User: The target is a cupin type-2 domain-containing protein from Jeongeupia sp. HS-3.

Target sequence: MPHLKLLIALTAFSLSTTVVSAPQVSRKELLAVDIHPQGQVGRVTIQEITLSPSLRAPPHSHPCPVVGTVTRGKIVYQIDGQPAQTLTTGSAFYEPANTRITRFDNADSVDSTFQAFYLCKNQDELVCPHAEGQRIKR

Starting minibinder: QKSDGYSPEDIVDLFISVFQQNPDADEEKVTKNILKALEKANKEYNDPTIAALIKAFKKLYKALKKKKQ

Computed backbone of the complex, before any changes:
Amino acid sequence: MPHLKLLIALTAFSLSTTVVSAPQVSRKELLAVDIHPQGQVGRVTIQEITLSPSLRAPPHSHPCPVVGTVTRGKIVYQIDGQPAQTLTTGSAFYEPANTRITRFDNADSVDSTFQAFYLCKNQDELVCPHAEGQRIKR
Amino acid sequence: QKSDGYSPEDIVDLFISVFQQNPDADEEKVTKNILKALEKANKEYNDPTIAALIKAFKKLYKALKKKKQ
């Protein structure tokens, strides 16, 4: 009598994709509201943003002016065509609307955190990614 | 939610409440810094809403300095 062949069912290797947790850029929205009086600015969004160590933000712009402060760590900040600046805890920054930001990098060995106030007319779109080499017209 | 929108003072009040949840934050220093950034922005935009925010944050800054005395 031939031997019974045991067909071992394929072990379904469950790929438990543990979703890797936090993105390298963490954004916590603290506020998004309409504000009065309304001039050119009528909507304010405030985000607390954390950059992992050595993270370099891709080139971008904002449709709104942005003001903010660094609350932890160290950031290298550069507007296209201008010298880079080092922002440390307590530094303030201003990003003009529709202006290419070429660097916004965590230059620290720890998380860097900053608060950004997006001073918009009436929109919730906060960031415009740029293709490499794209220029904002003067 | 406020359907009529927020005043600059309401923005400052929310800023304070959020800020108090961060034990590493120096509230006076950050308020001073956000004022500097708002003033830089408003030199360019000359916007009455930004001016009202500056005025509201100046009141907060003065109160924070007085508290330390």

Every structure and outcome here is predicted by a model, not measured.

What does D4H+S7V do? Binder D4 hydrogen-bonds to the backbone of target H36, and S7 grazes target I35 and H36.

Model: It scores far below the start, with no reliable placement on the target. Losing two small polar side chains may unsettle this binder loop.

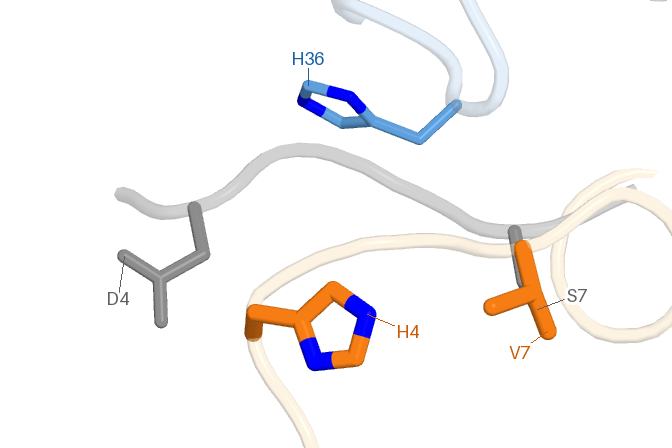
D4H+S7V overlaid on the starting pose near target H36, with old side chains gray, new ones orange and target residues blue. In every panel, a dashed line is a polar contact in that particular model; only those that persist from model to model count as bonds in the text.

User: And F15L+E44Y? F15 rests on target F117, while E44 packs against and hydrogen-bonds to target Y94.

Model: This variant scores below the start. L15 makes no lasting contact, and Y44 keeps the packing without the hydrogen bond. Leucine may be too short to replace the ring, though either loss could matter.

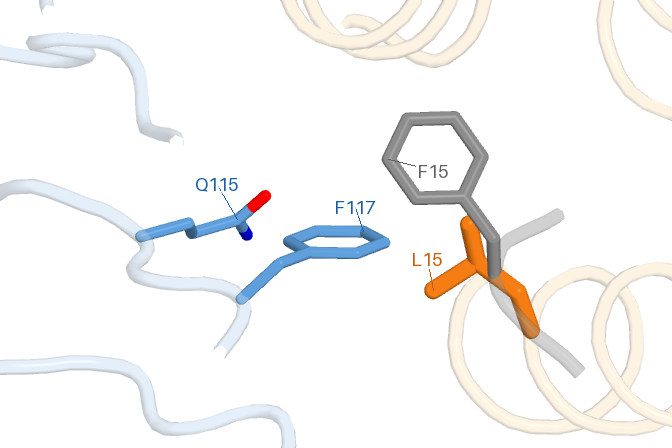
F15L beside target Q115 and F117.

User: What about V30T+L38H? V30 sits on target T69, and L38 on target V67.

Model: It scores above the start and becomes the current lead. T30 adds target G90 and H38 adds target F117, although binder Y6 loses its backbone hydrogen bonds to the target. Threonine keeps valine's shape and histidine offers a flat ring, so either may improve the fit.

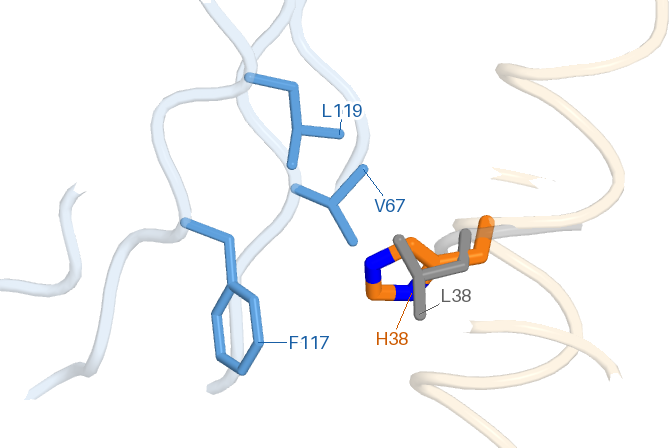
L38H with target V67, F117 and L119.

User: How does Q1Y+A37G+E44K fare? Q1 has no lasting contact, A37 brushes target V67 and A92 to Y94, and E44 hydrogen-bonds to target Y94.

Model: It scores far below the current lead, and its position is uncertain. Glycine may loosen the binder's second helix, and lysine cannot accept a hydrogen bond as glutamate does.

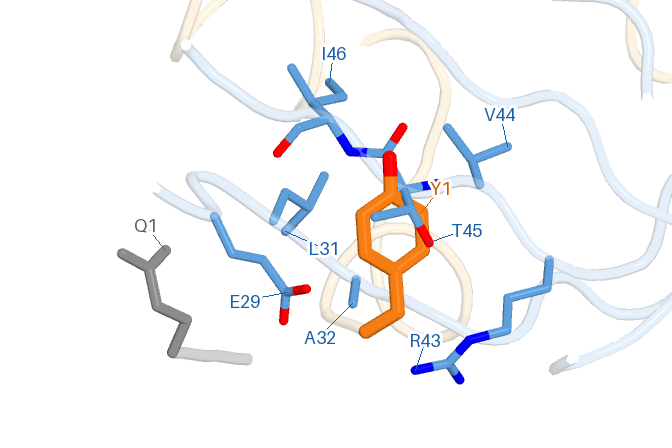
Q1Y overlaid on the lead's pose near target E29, L31 and R43 to I46.

User: And V18A+A41Q? V18 touches target Q115, and A41 lies against target Y94.

Model: The pair scores far below the current lead, with no dependable pose. Alanine removes packing surface at 18, while glutamine may be too long for the space at 41.

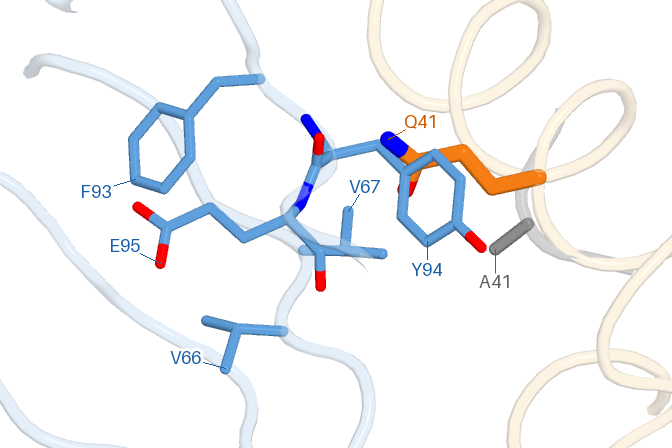
A41Q overlaid on the lead's pose near target V67, F93 and Y94.

User: What of K40Y+A41W? K40 only skims target Y94, where A41 packs.

Model: Again the variant scores far below the current lead, without a credible placement. Both failures involving 41 enlarge it, suggesting limited room, though neither isolates it.

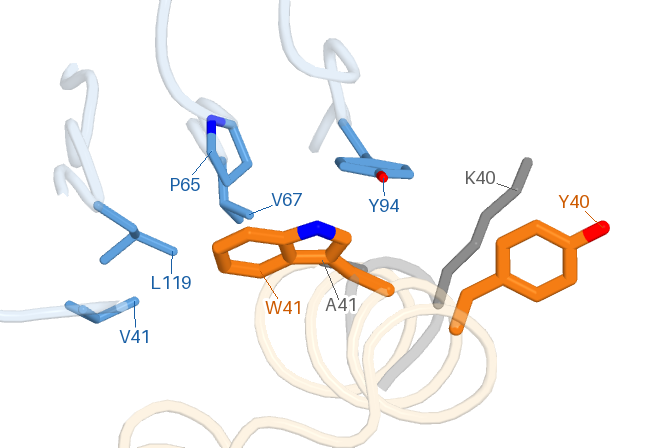
K40Y+A41W overlaid on the lead's pose near target P65, V67 and Y94.

User: Next is N22A+A37L. N22 grazes target T71, and A37 sits lightly against target V67 and A92 to Y94.

Model: It scores far below the current lead, and no trustworthy arrangement emerges. Leucine may crowd the target strands, or the binder loop may miss its asparagine.

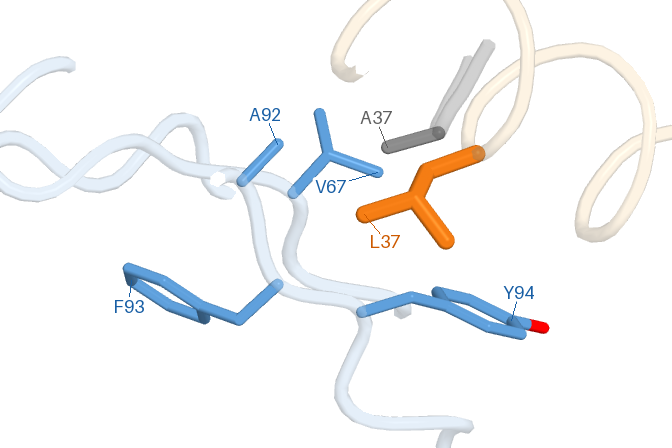
A37L with target V67, A92, F93 and Y94.

User: How about L14Q+I50P? L14 packs against target L30 and L31, and I50 against target V41 and L119.

Model: This one scores far below the current lead and has no clear pose. Glutamine brings polarity to a hydrophobic patch, and proline may distort the third helix.

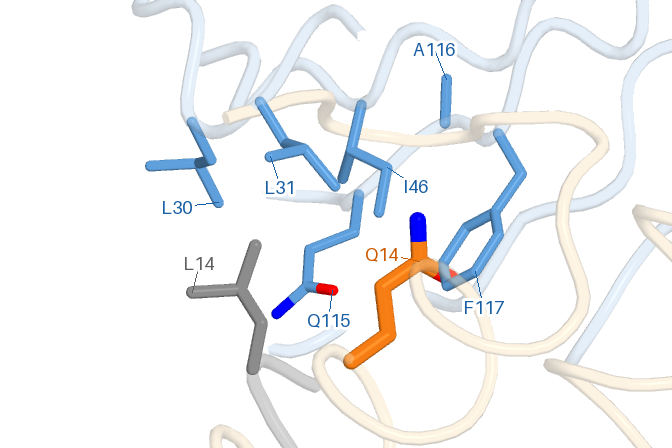
L14Q overlaid on the lead's pose near target L30, L31 and F117.

User: And D4K+F19L+K40Q? D4 now has no steady contact, F19 rests on target T71, and K40 skims target Y94.

Model: Scoring above the current lead, it takes over. K4 stays free, L19 only grazes target T71 and Q115, and Q40 packs on target Y94. Binder Y6 regains backbone hydrogen bonds to target D34 and H36. These gains may explain the result, but no single substitution can be credited.

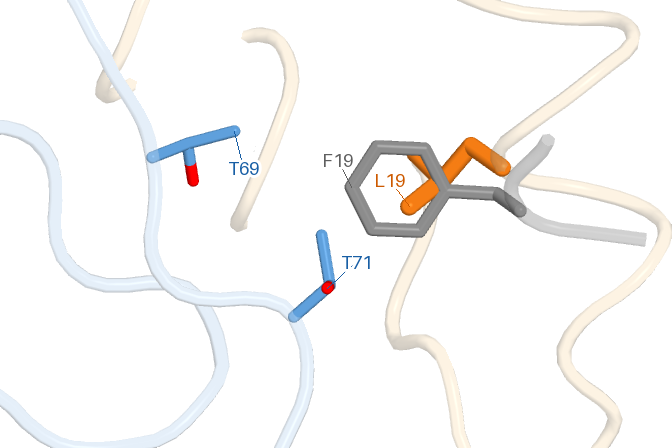
F19L beside target T69 and T71.

User: What does A37D+D47L do? A37 still brushes target V67 and A92 to Y94, and D47 hydrogen-bonds to the backbone of target Q40 and V41.

Model: It scores far below the current lead, with no reliable placement. Aspartate at 37 may bury a charge, and leucine's side chain at 47 cannot hydrogen-bond.

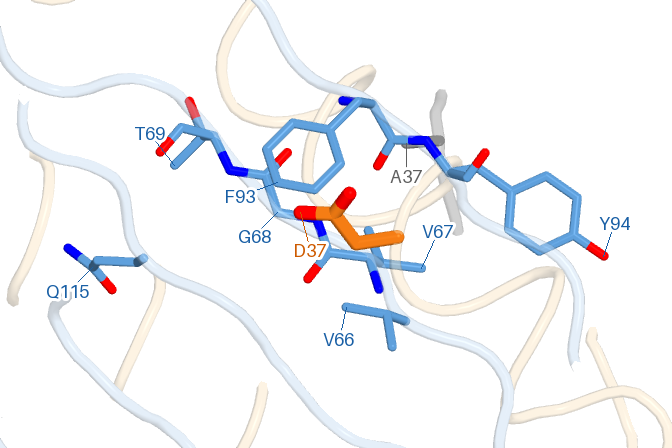
A37D overlaid on the lead's pose near target V67, F93 and Y94.

User: And L14H+A37P? L14 lies on target L30 and L31, with A37 as before.

Model: The variant scores far below the current lead, its pose unresolved. Proline probably disrupts the second helix, and histidine may suit the target's leucines poorly. Both substitutions at 14 came with a proline, so their own cost is unclear.

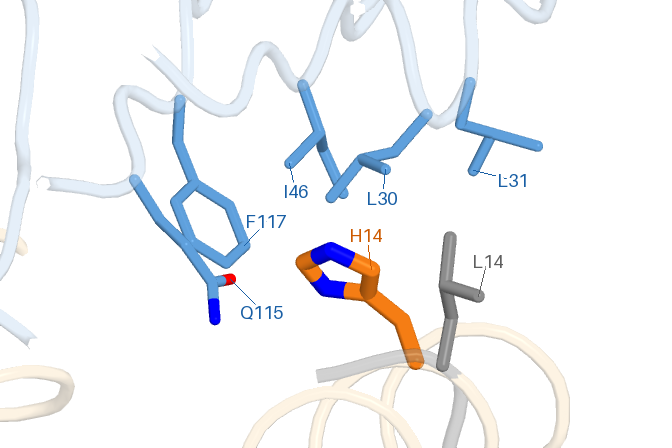
L14H overlaid on the lead's pose near target L30, L31 and F117.

User: What about V18L+I34M? V18 now touches target L30, and I34 covers target V67, T69 and F117.

Model: It scores above the current lead and replaces it. L18 stays on target L30, while M34 keeps isoleucine's contacts and adds target G68 and A92. Flexible methionine may spread better across these strands, though L18 could contribute. Binder L53 and F57 lose their packing on the target.

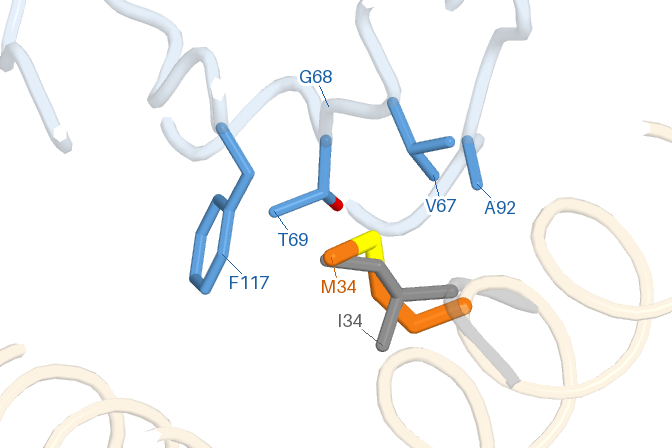
I34M with target V67, G68, T69, A92 and F117.

User: How does Y6M+P8A compare? Y6 packs on target L31 and V33 and pairs backbones with target H36, while P8 grazes target Q38.

Model: It scores about level with the current lead, which stays. M6 keeps those contacts, and new backbone hydrogen bonds join M6 to target D34 and A8 to target H36. They bring no evident gain, and the tyrosine ring seems dispensable.

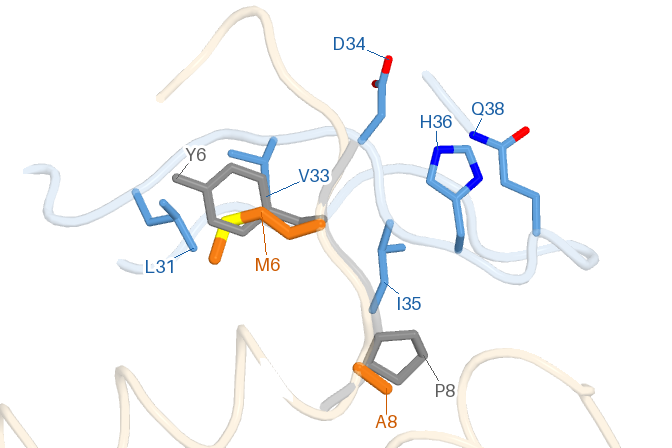
Y6M+P8A along target L31, V33 to H36 and Q38.

User: And M34L+A37I? M34 spans target V67 to T69, A92 and F117, and A37 brushes target V67 and A92 to Y94.

Model: This scores below the current lead. I37 packs against the residues alanine only brushed, but L34 retains just target G68 and T69. Leucine's shorter reach or crowding by I37 could be responsible.

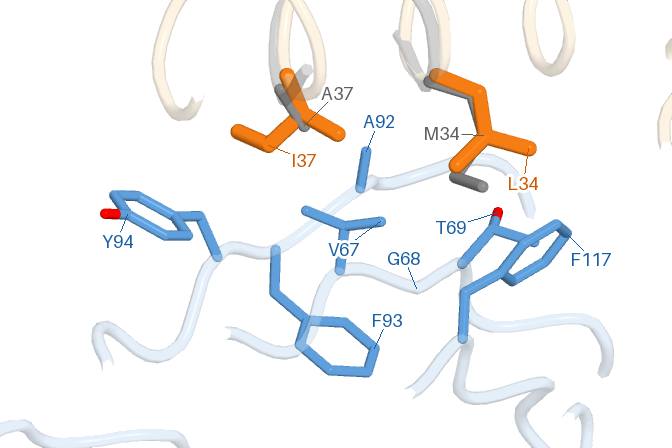
M34L+A37I with target V67 to T69, A92 to Y94 and F117.

User: What of N22E+P48V? N22 now hydrogen-bonds to the backbone of target T71, and P48 rests on target Q38 and G39.

Model: It scores far below the current lead, with no convincing pose. Proline may help set the start of the third helix, and glutamate's charge may be unwelcome at 22.

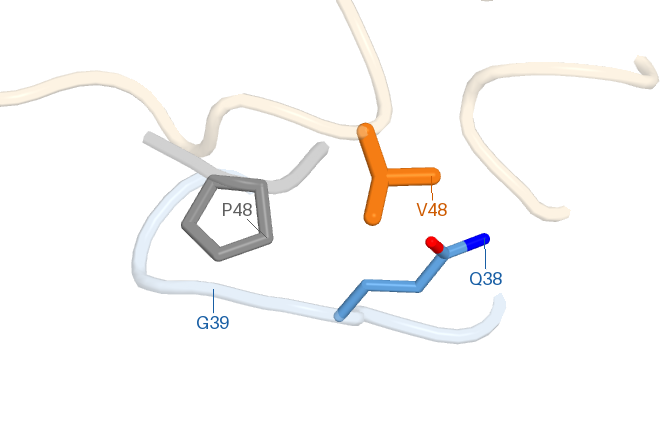
P48V overlaid on the lead's pose beside target Q38 and G39.

User: And Y45R+D47L? Y45 packs on target P65 and Y94 and hydrogen-bonds to the backbone of target A97. D47 bonds to the backbone of target Q40 and V41.

Model: The pair scores far below the current lead, and its placement is uncertain. Two likely anchors go at once. D47L has now failed with two different partners, which suggests that aspartate matters.

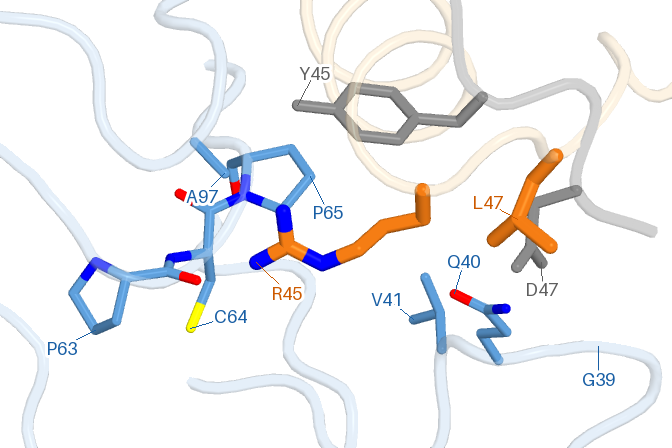
Y45R+D47L overlaid on the lead's pose near target G39 to V41, P65 and A97.

User: How about Y6A+N22V? Y6 touches target L31 and V33 and pairs backbones with target H36, and N22 bonds to the backbone of target T71.

Model: It scores about the same as the current lead, which is kept. A6 loses target L31 but keeps V33 and pairs backbones with target D34 and H36. V22 packs on target T71 without the hydrogen bond. Position 6 therefore seems to work mainly through its backbone, and asparagine at 22 appears replaceable.

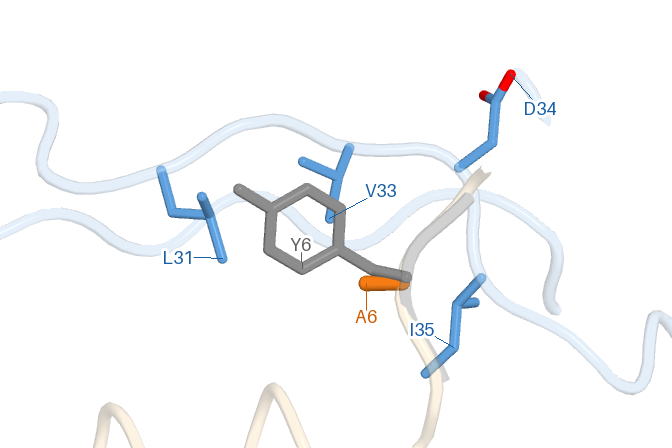
Y6A beside target L31, V33, D34 and I35.

User: Which design is best overall, and what does this target want?

Model: The best carries D4K+V18L+F19L+V30T+I34M+L38H+K40Q. It scores far above the start, with a confidently predicted interface.

Final sequence: QKSKGYSPEDIVDLFISLLQQNPDADEEKTTKNMLKAHEQANKEYNDPTIAALIKAFKKLYKALKKKKQ

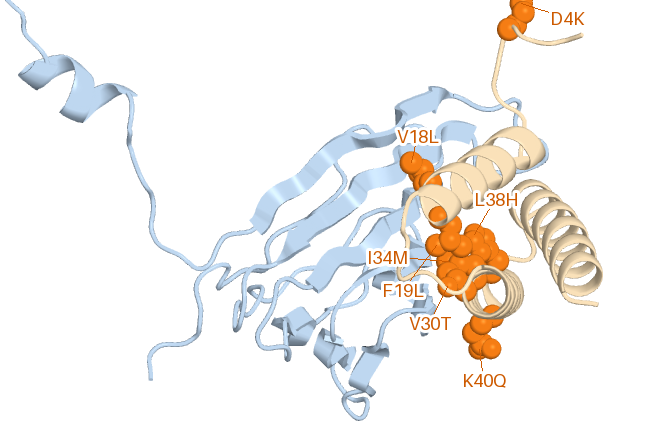
The final complex, target pale blue and binder pale orange, with side chains that differ from the start as orange spheres.

The predictions favor hydrophobic cover for the target's strands: binder I11, L14, F15 and L18 over target L30, L31, I35 and F117, and flexible M34 across target V67 to T69, A92 and F117, flanked by binder T30 and H38. Around target Y94, they favor small A41 with Q40, hydrogen-bonding E44 and aromatic Y45. The target's Q38 to V41 loop takes backbone hydrogen bonds from binder D47 and T49, with binder P48 and I50 packing alongside. Binder position 6 pairs backbones with the target and tolerates varied side chains.

Because substitutions always came in groups, the cautions are inferences. The predictions favor keeping alanine at binder positions 37 and 41, and avoiding new prolines or glycines in the helices, polar residues at 14, and the loss of hydrogen-bonding side chains at 44, 45 and 47.